Mutating a minibinder against a DUF6894 protein

The target is a DUF6894 domain-containing protein from Nitrobacteraceae.

Target sequence: MPKYHFEIVDGFRLEDPIGQDCSSDAQARDVAERMARQIAEDIQREDSARKVVVLDDHGGEVYKAQIDLAPEDDTPM

Starting binder: MHEIKRNIRKTRKYIKKRRPRRAIRYGAKAIAAFWRAMEGSPDMHNLDIVIPNHVVLYKEHKKLVRPINKGDKKGALRALDDLFEAMKALQ

Structure prediction before any mutation:
Amino acid sequence: MPKYHFEIVDGFRLEDPIGQDCSSDAQARDVAERMARQIAEDIQREDSARKVVVLDDHGGEVYKAQIDLAPEDDTPM
Amino acid sequence: MHEIKRNIRKTRKYIKKRRPRRAIRYGAKAIAAFWRAMEGSPDMHNLDIVIPNHVVLYKEHKKLVRPINKGDKKGALRALDDLFEAMKALQ
């Protein structure tokens, strides 16, 4: 059962020293996307290098999820 | 809780000493200490708890970083208290 660590990077780095057990890289990617989306919903619109980074238990980076506010634009349909 | 409190005290120290990079680093270390204190908790198996906790702590840290970088000592100290209260509420 692989363990993954979810770090938030936004001009600073918030570590996740304990991590989460995920069944696969795909499941870990889903966790990171859920985190990134919830963060994006809670902050003002901003273009930056903010992201959630997924590391395996060996410190290897396996995914990045961008923190992106663009989908909530109130552009008329 | 001892590791969390130690890092909060250091954050407060460096806010007062106008050392923004150190203050931000120790705020992040307090968050890492929160997660270490949660090791073994049943809550760590529940993503419906873990994910929002990451988000809350990120929000409180970001609210702390802004006044630190602006040199707003009172604002930073208030935000630091809010961060610590959030950690206590999440445990």

Nothing here was measured: every structure and every effect on binding is a computed prediction.

1. Is predicted binding impaired by V50->E + H61->V? Yes, severely. In the parent, here the starting binder, both positions lie on helix 3, with V50 against the target's Q20 and H61 against its F12 and L14. The mutant cannot be placed reliably on the target. An added charge at 50 or a smaller side chain at 61 could be responsible.

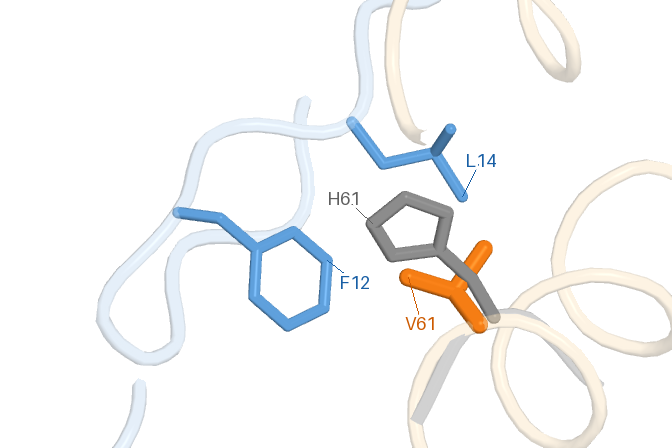
H61->V beside the target's F12 and L14, with the old side chain gray, the new one orange and target residues blue. Throughout, dashed lines are the polar contacts of just the one model drawn; the text counts only contacts that most of the models share.

2. Would ordering E39->D + Y58->V + K62->M be expected to give a better binder? No, an equivalent one, so the parent stays. The binder's loop residue 39 still meets the target's I18. On helix 3, valine at 58 keeps the target's I8, L14 and I39 but gives up F12 and the hydrogen bond to D10. Methionine at 62 trades a salt bridge with the target's D10 for contact with I39, I43 and R50, which may offset the smaller residue at 58.

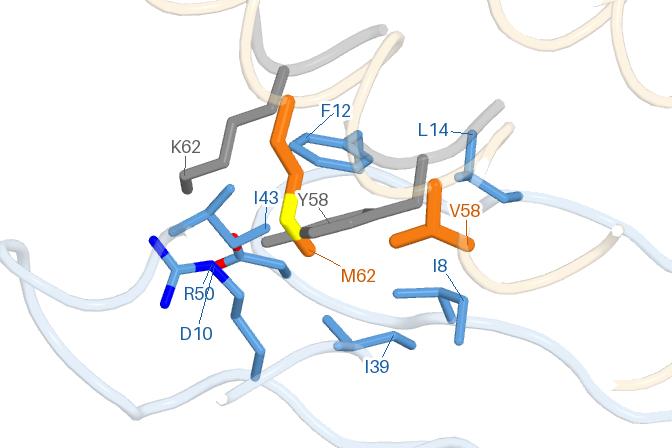
Y58->V + K62->M with the target's I8, D10, F12, L14, I39, I43 and R50.

3. What is the predicted verdict on H54->Y + V55->H? Unfavorable: weaker binding. Both helix 3 positions keep their neighbors and add hydrogen bonds, Y54 to the target's D16 and H55 to its D42. However, the binder's K59 loses its salt bridge to D42, and the backbone of its M44 no longer bonds to the target's Q20. The larger rings may shift the helix at a cost the new bonds cannot repay.

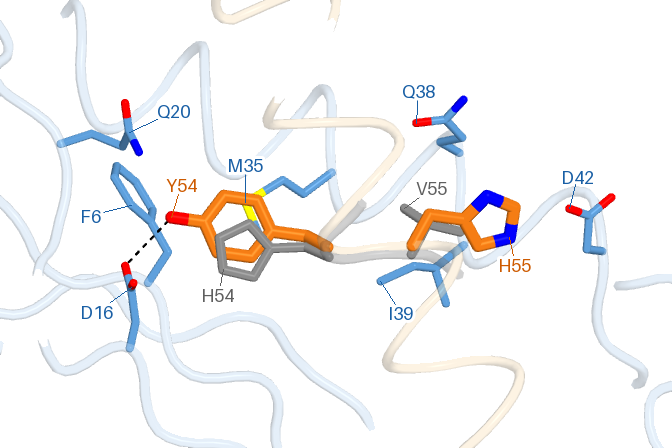
H54->Y + V55->H near the target's D16, M35, Q38, I39 and D42.

4. Is the modelled effect of L47->A + K59->R on affinity enhancing, neutral or detrimental? Detrimental. Arginine preserves the salt bridge from 59 to the target's D42. L47 on helix 3 rests against the target's Q20 and V31, whereas alanine only grazes R34, and the binder's M44 again loses its backbone bond. The lost leucine bulk is the likelier cause.

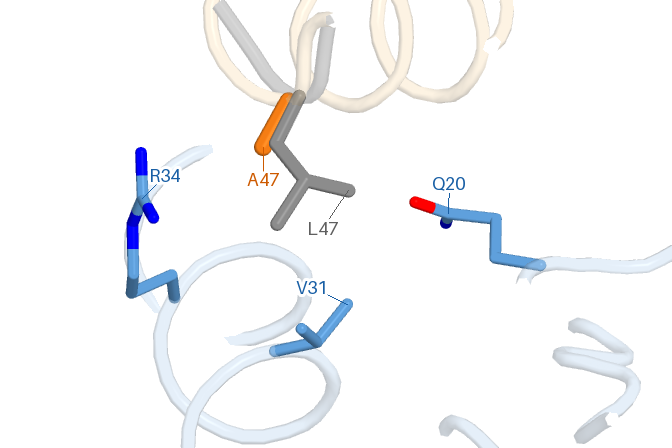
L47->A with the target's Q20, V31 and R34.

5. Does W35->D + V50->T + V55->L impair predicted binding? Yes, greatly. W35 on helix 2 lies against the target's P17; aspartate still reaches it but puts a negative charge beside the target's D16, a plausible source of repulsion. T50 hardly reaches the target's Q20, while L55 keeps Q38 and I39. The binder's H54 also parts from the target's D16 and M35, and its I51 from V31.

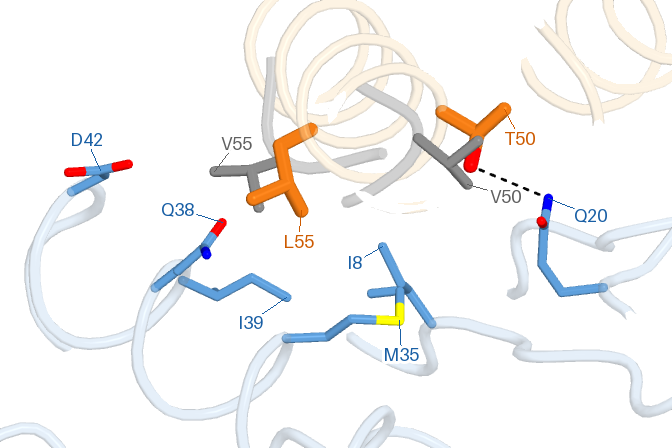
V50->T + V55->L near the target's Q20, M35, Q38, I39 and D42.

6. Should R36->H + V50->L be expected to yield a better binder? No, a worse one. Histidine at 36 on helix 2 keeps the target's P17 and adds I18. Leucine at 50, though larger than valine, makes only slight contact with the target's Q20. Its shape may fit poorly, but these small shifts do not clearly explain the decline.

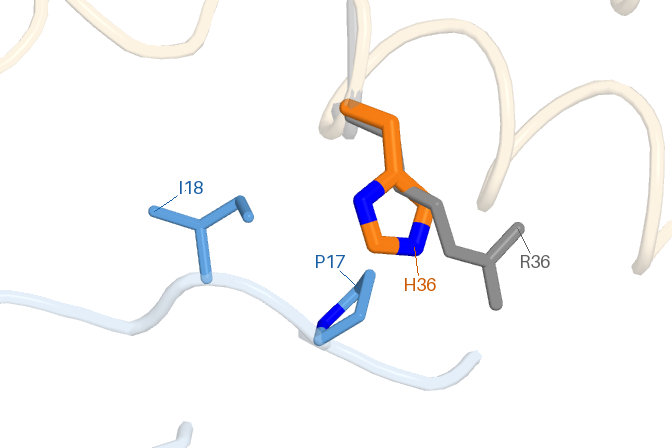
R36->H beside the target's P17 and I18.

7. What is the computed verdict on I24->V + A32->E + Y58->H? Unfavorable: binding weakens. On helix 2, V24 makes fuller contact with the target's F12, but E32, still against P17, brings its charge close to the target's E15. H58 keeps the hydrogen bond to the target's D10 while losing F12 and L14, and the binder's K59 loses its salt bridge. Repulsion and reduced hydrophobic cover may both contribute.

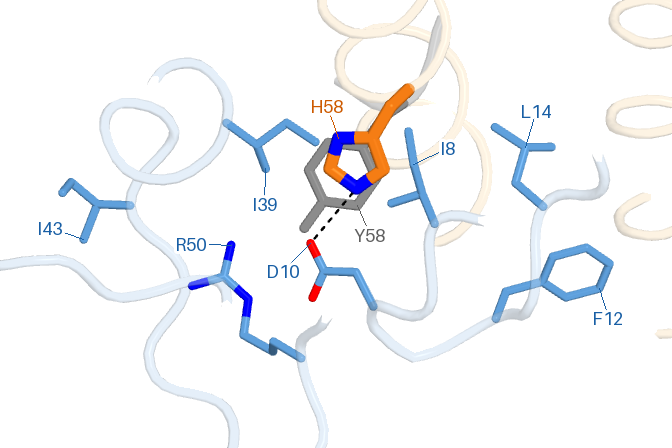
Y58->H among the target's I8, D10, F12, L14 and I39.

8. How does K10->E + P67->A classify for predicted affinity: enhancing, neutral or detrimental? Enhancing, and this design becomes the parent. Neither position, on helices 1 and 3 respectively, has a lasting target contact before or after, though the binder's K62 now lies against the target's D10 and F12. The benefit is probably indirect. Proline interrupts a helix's hydrogen bonding, so alanine may steady helix 3.

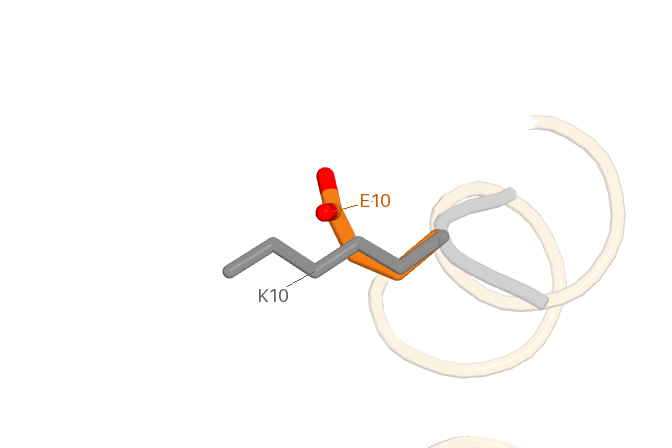
K10->E, with no target residue close enough to show.

9. Is modelled binding impaired by Y58->H + H61->M? Yes, it is. M61 touches the target's F12 and L14, as histidine does. H58 keeps the tyrosine's hydrophobic neighbors, adds the target's I43 and still bonds to D10, but lacks the hydrogen bond that Y58 now makes to the target's R50. Tyrosine's longer reach may matter, as may the ring at 61.

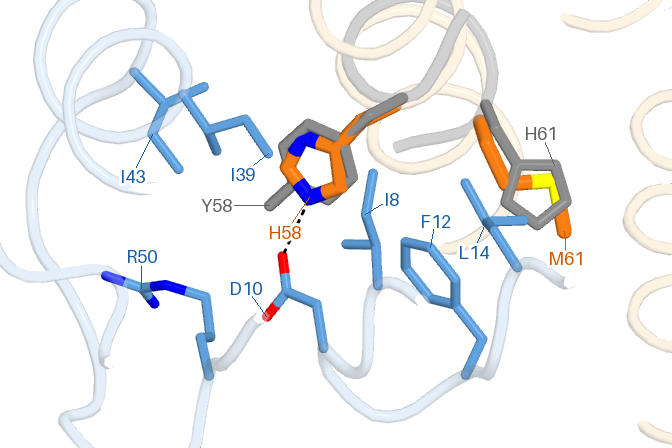
Y58->H + H61->M with the target's I8, D10, F12, L14, I39 and R50.

10. Would ordering Y58->K + H61->F give a better predicted binder? No, a worse one. F61 retains the target's F12 and L14. K58 forms a salt bridge with the target's D10 and keeps the same hydrophobic neighbors, but loses the bond to R50. A flexible, charged chain probably replaces an aromatic ring poorly here, although F61 could share the blame.

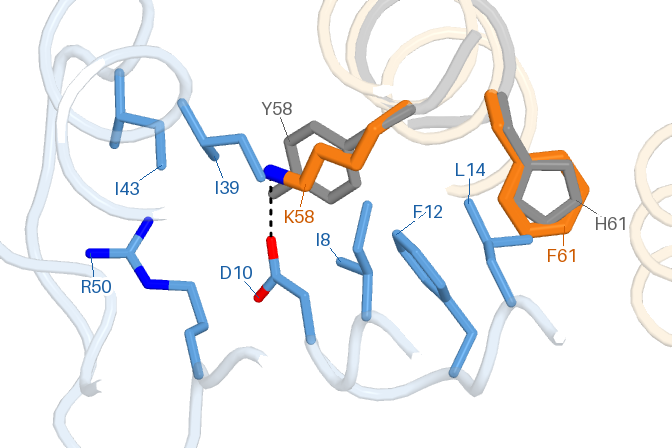
Y58->K + H61->F with the target's I8, D10, F12, L14, I39 and R50.

11. What verdict does the prediction give on K29->E + P52->F + M87->I? Favorable: stronger binding, and all three mutations pass into the parent. The contacts explain little. E29 on helix 2 approaches the like-charged E15 of the target, position 52 loses a faint contact with the target's Q38, and 87 on helix 4 stays off the interface. The binder's L47 does gain the target's Q27. Removing another proline from helix 3 may help its shape.

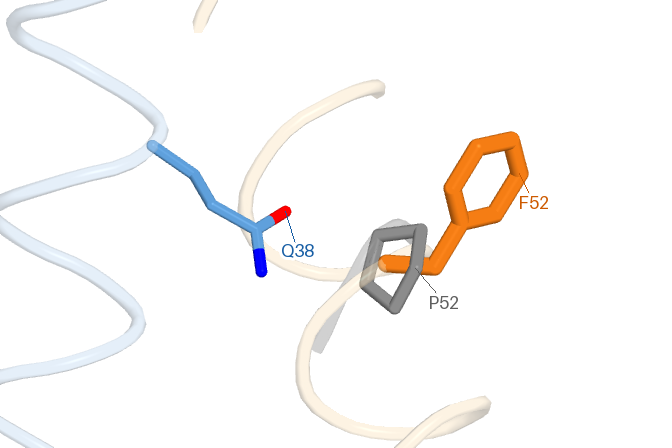
P52->F near the target's Q38.

12. Is V55->I + Y58->H + R66->G predicted to be enhancing, neutral or detrimental? Detrimental. I55 adds contact with the target's M35, but H58 loses the target's L14 and I43 and the bond to R50. G66 gives up a salt bridge with the target's E46, and the binder's K59 loses its own with D42. Glycine may also loosen helix 3.

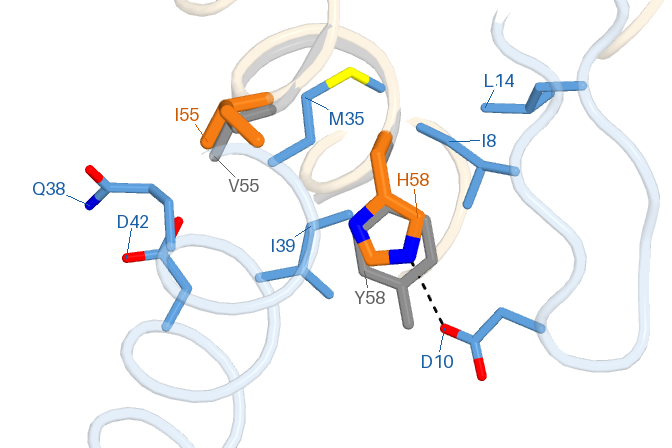
V55->I + Y58->H near the target's I8, D10, L14, M35, Q38 and I39.

13. Does I8->F + A86->V impair the computed binding? No, it is preserved, and the parent is retained. These binder positions, on helices 1 and 4, make no persistent contact with the target in either form, which fits the lack of effect.

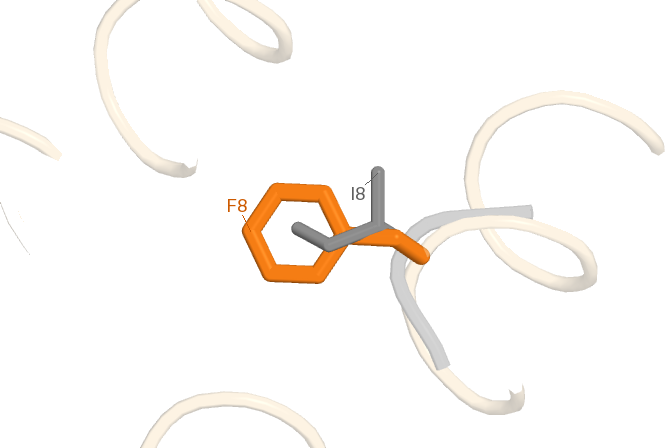
The binder's I8->F, with no target residue near enough to draw.

14. Would V50->S + K62->R be expected to make a better binder? No, a much worse one. S50 turns a packing contact with the target's Q20 into a hydrogen bond. R62 keeps a salt bridge to the target's E46 and gains I43, but leaves D10 and F12, while the binder's R66 loses its bridge to E46. Serine's small, polar side chain may be a poor substitute for valine, though the two effects cannot be separated.

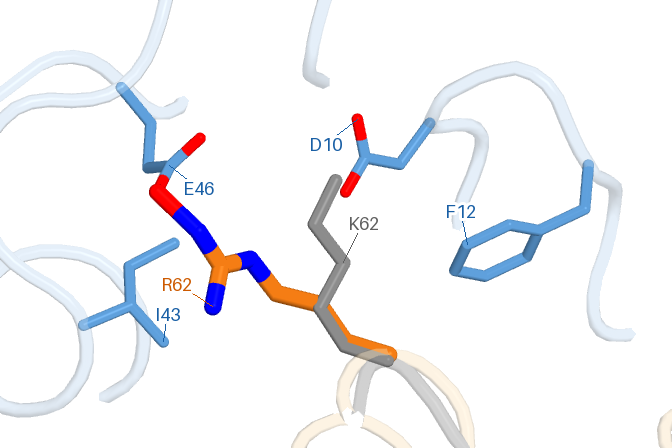
K62->R with the target's D10, F12, I43 and E46.

15. What is the modelled verdict on R36->F + V55->E + K62->H? Favorable: binding strengthens, giving a new parent. F36 meets the target's P17 and I18 as the arginine does, and an aromatic ring plausibly suits that nonpolar patch better. The other changes look unpromising: E55 leaves the target's I39 and sits by Q38 and the like-charged D42, while H62 exchanges F12 and salt bridges to D10 and E46 for I43. The binder's I24 gains contact with F12. No single mutation can be credited.

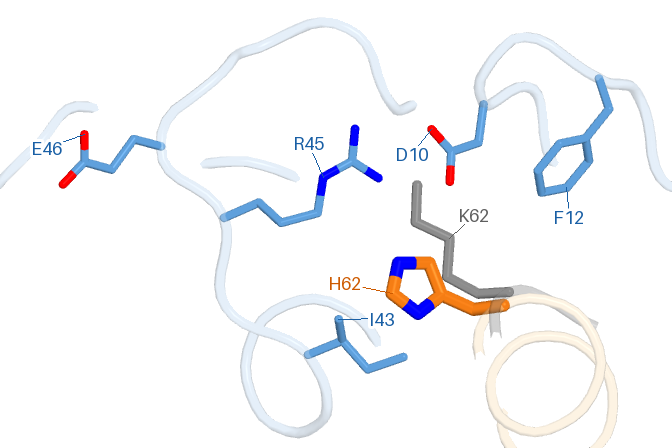
K62->H near the target's D10, F12, I43 and E46.

16. Which describes the predicted effect of V50->N + I51->E: enhancing, neutral or detrimental? Strongly detrimental. N50 hydrogen-bonds to the target's Q20, which the parent's valine only brushes. E51 stays against the target's V31 and M35 and forms a salt bridge with R34, but the binder's D48 loses that partner. The binder's L47 also leaves V31, and its M44 loses the backbone bond. Placing a charge against hydrophobic residues probably costs more than the exchanged bridge returns.

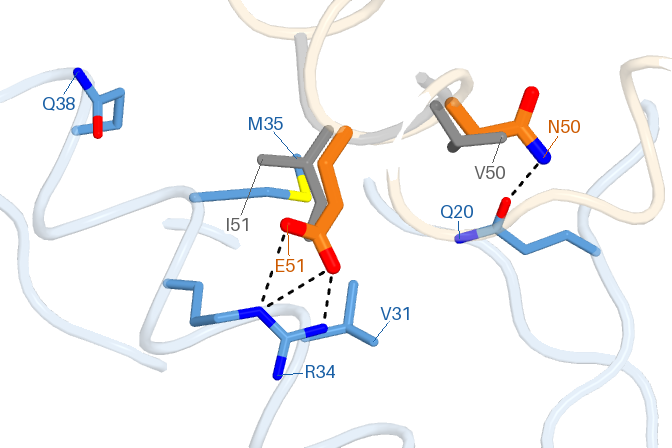
V50->N + I51->E with the target's Q20, V31, R34 and M35.

17. Is predicted binding impaired by I51->D + Y58->M? Yes, severely, and no reliable bound arrangement emerges. The parent's I51 covers the target's V31, R34 and M35, a largely nonpolar site likely to suit aspartate no better than glutamate. Methionine also lacks the hydroxyl with which Y58 can bond to the target's D10 and R50.

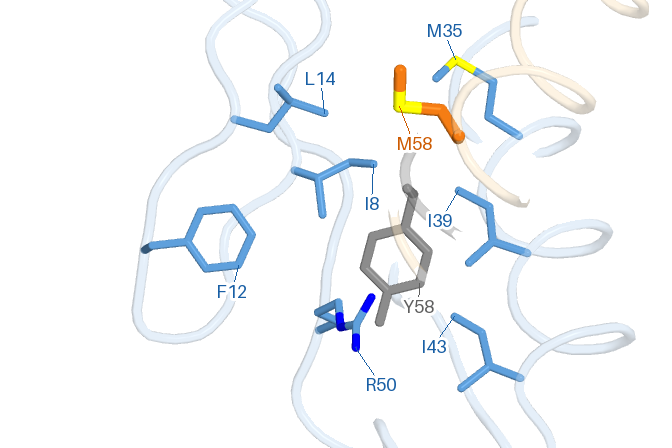
Y58->M among the target's I8, F12, L14, I39, I43 and R50.

18. Would ordering A32->Y + E39->Y give a better binder, as modelled? No, a far worse one, whose position on the target is uncertain. In the parent, A32 sits against the target's P17 and loop residue E39 against its I18. A tyrosine may not fit where alanine does, though either mutation could be at fault.

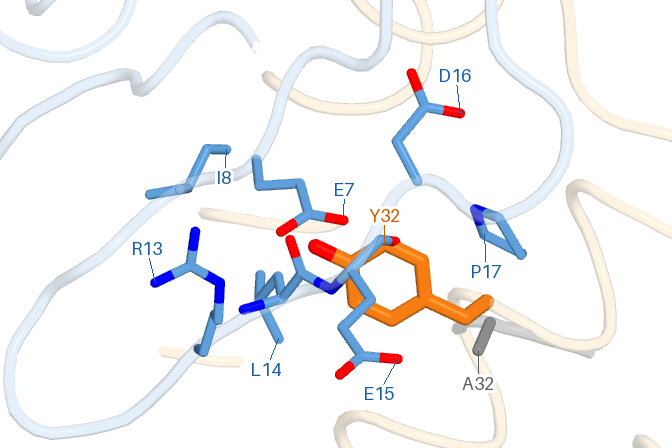
A32->Y laid onto the parent's pose, near the target's L14, E15, D16 and P17.

The best design overall is design 15, which carries K10->E + K29->E + R36->F + P52->F + V55->E + K62->H + P67->A + M87->I. It is predicted to bind far better than the starting binder, with a confidently modelled interface.

Final binder: MHEIKRNIRETRKYIKKRRPRRAIRYGAEAIAAFWFAMEGSPDMHNLDIVIFNHEVLYKEHHKLVRAINKGDKKGALRALDDLFEAIKALQ

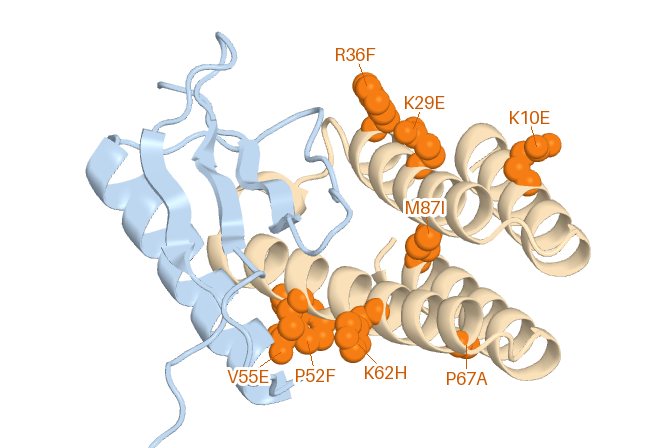
The final complex, with the target pale blue, the binder pale orange and the side chains that differ from the start as orange spheres.

Because mutations always come in groups, the preference at each position is an inference. The predictions favor a binder whose helix 3 lays hydrophobic L47 and I51 against the target's V31, with I51 and H54 covering M35. They favor tyrosine at 58, which touches the target's I8, F12, L14, I39 and I43 and hydrogen-bonds to D10 and R50; valine there breaks even in a design that also has methionine at 62. The binder's H61 and V65 help cover the target's F12, while its D48 pairs with R34 and its M44 backbone with Q20. Along the target's P17 and I18, the favored arrangement on helix 2 is a small residue at 32 and aromatics at 35 and 36. Both designs that remove a proline from helix 3 improve.

The predictions disfavor acids at binder positions 32, 35 and 51, and trimming L47. Every design that replaces V50 also fares worse, despite its modest contact. Added hydrogen bonds and salt bridges do not rescue designs that disturb the surrounding fit. Nearby like charges are not always ruinous, however, since the best design carries them at 29 and 55.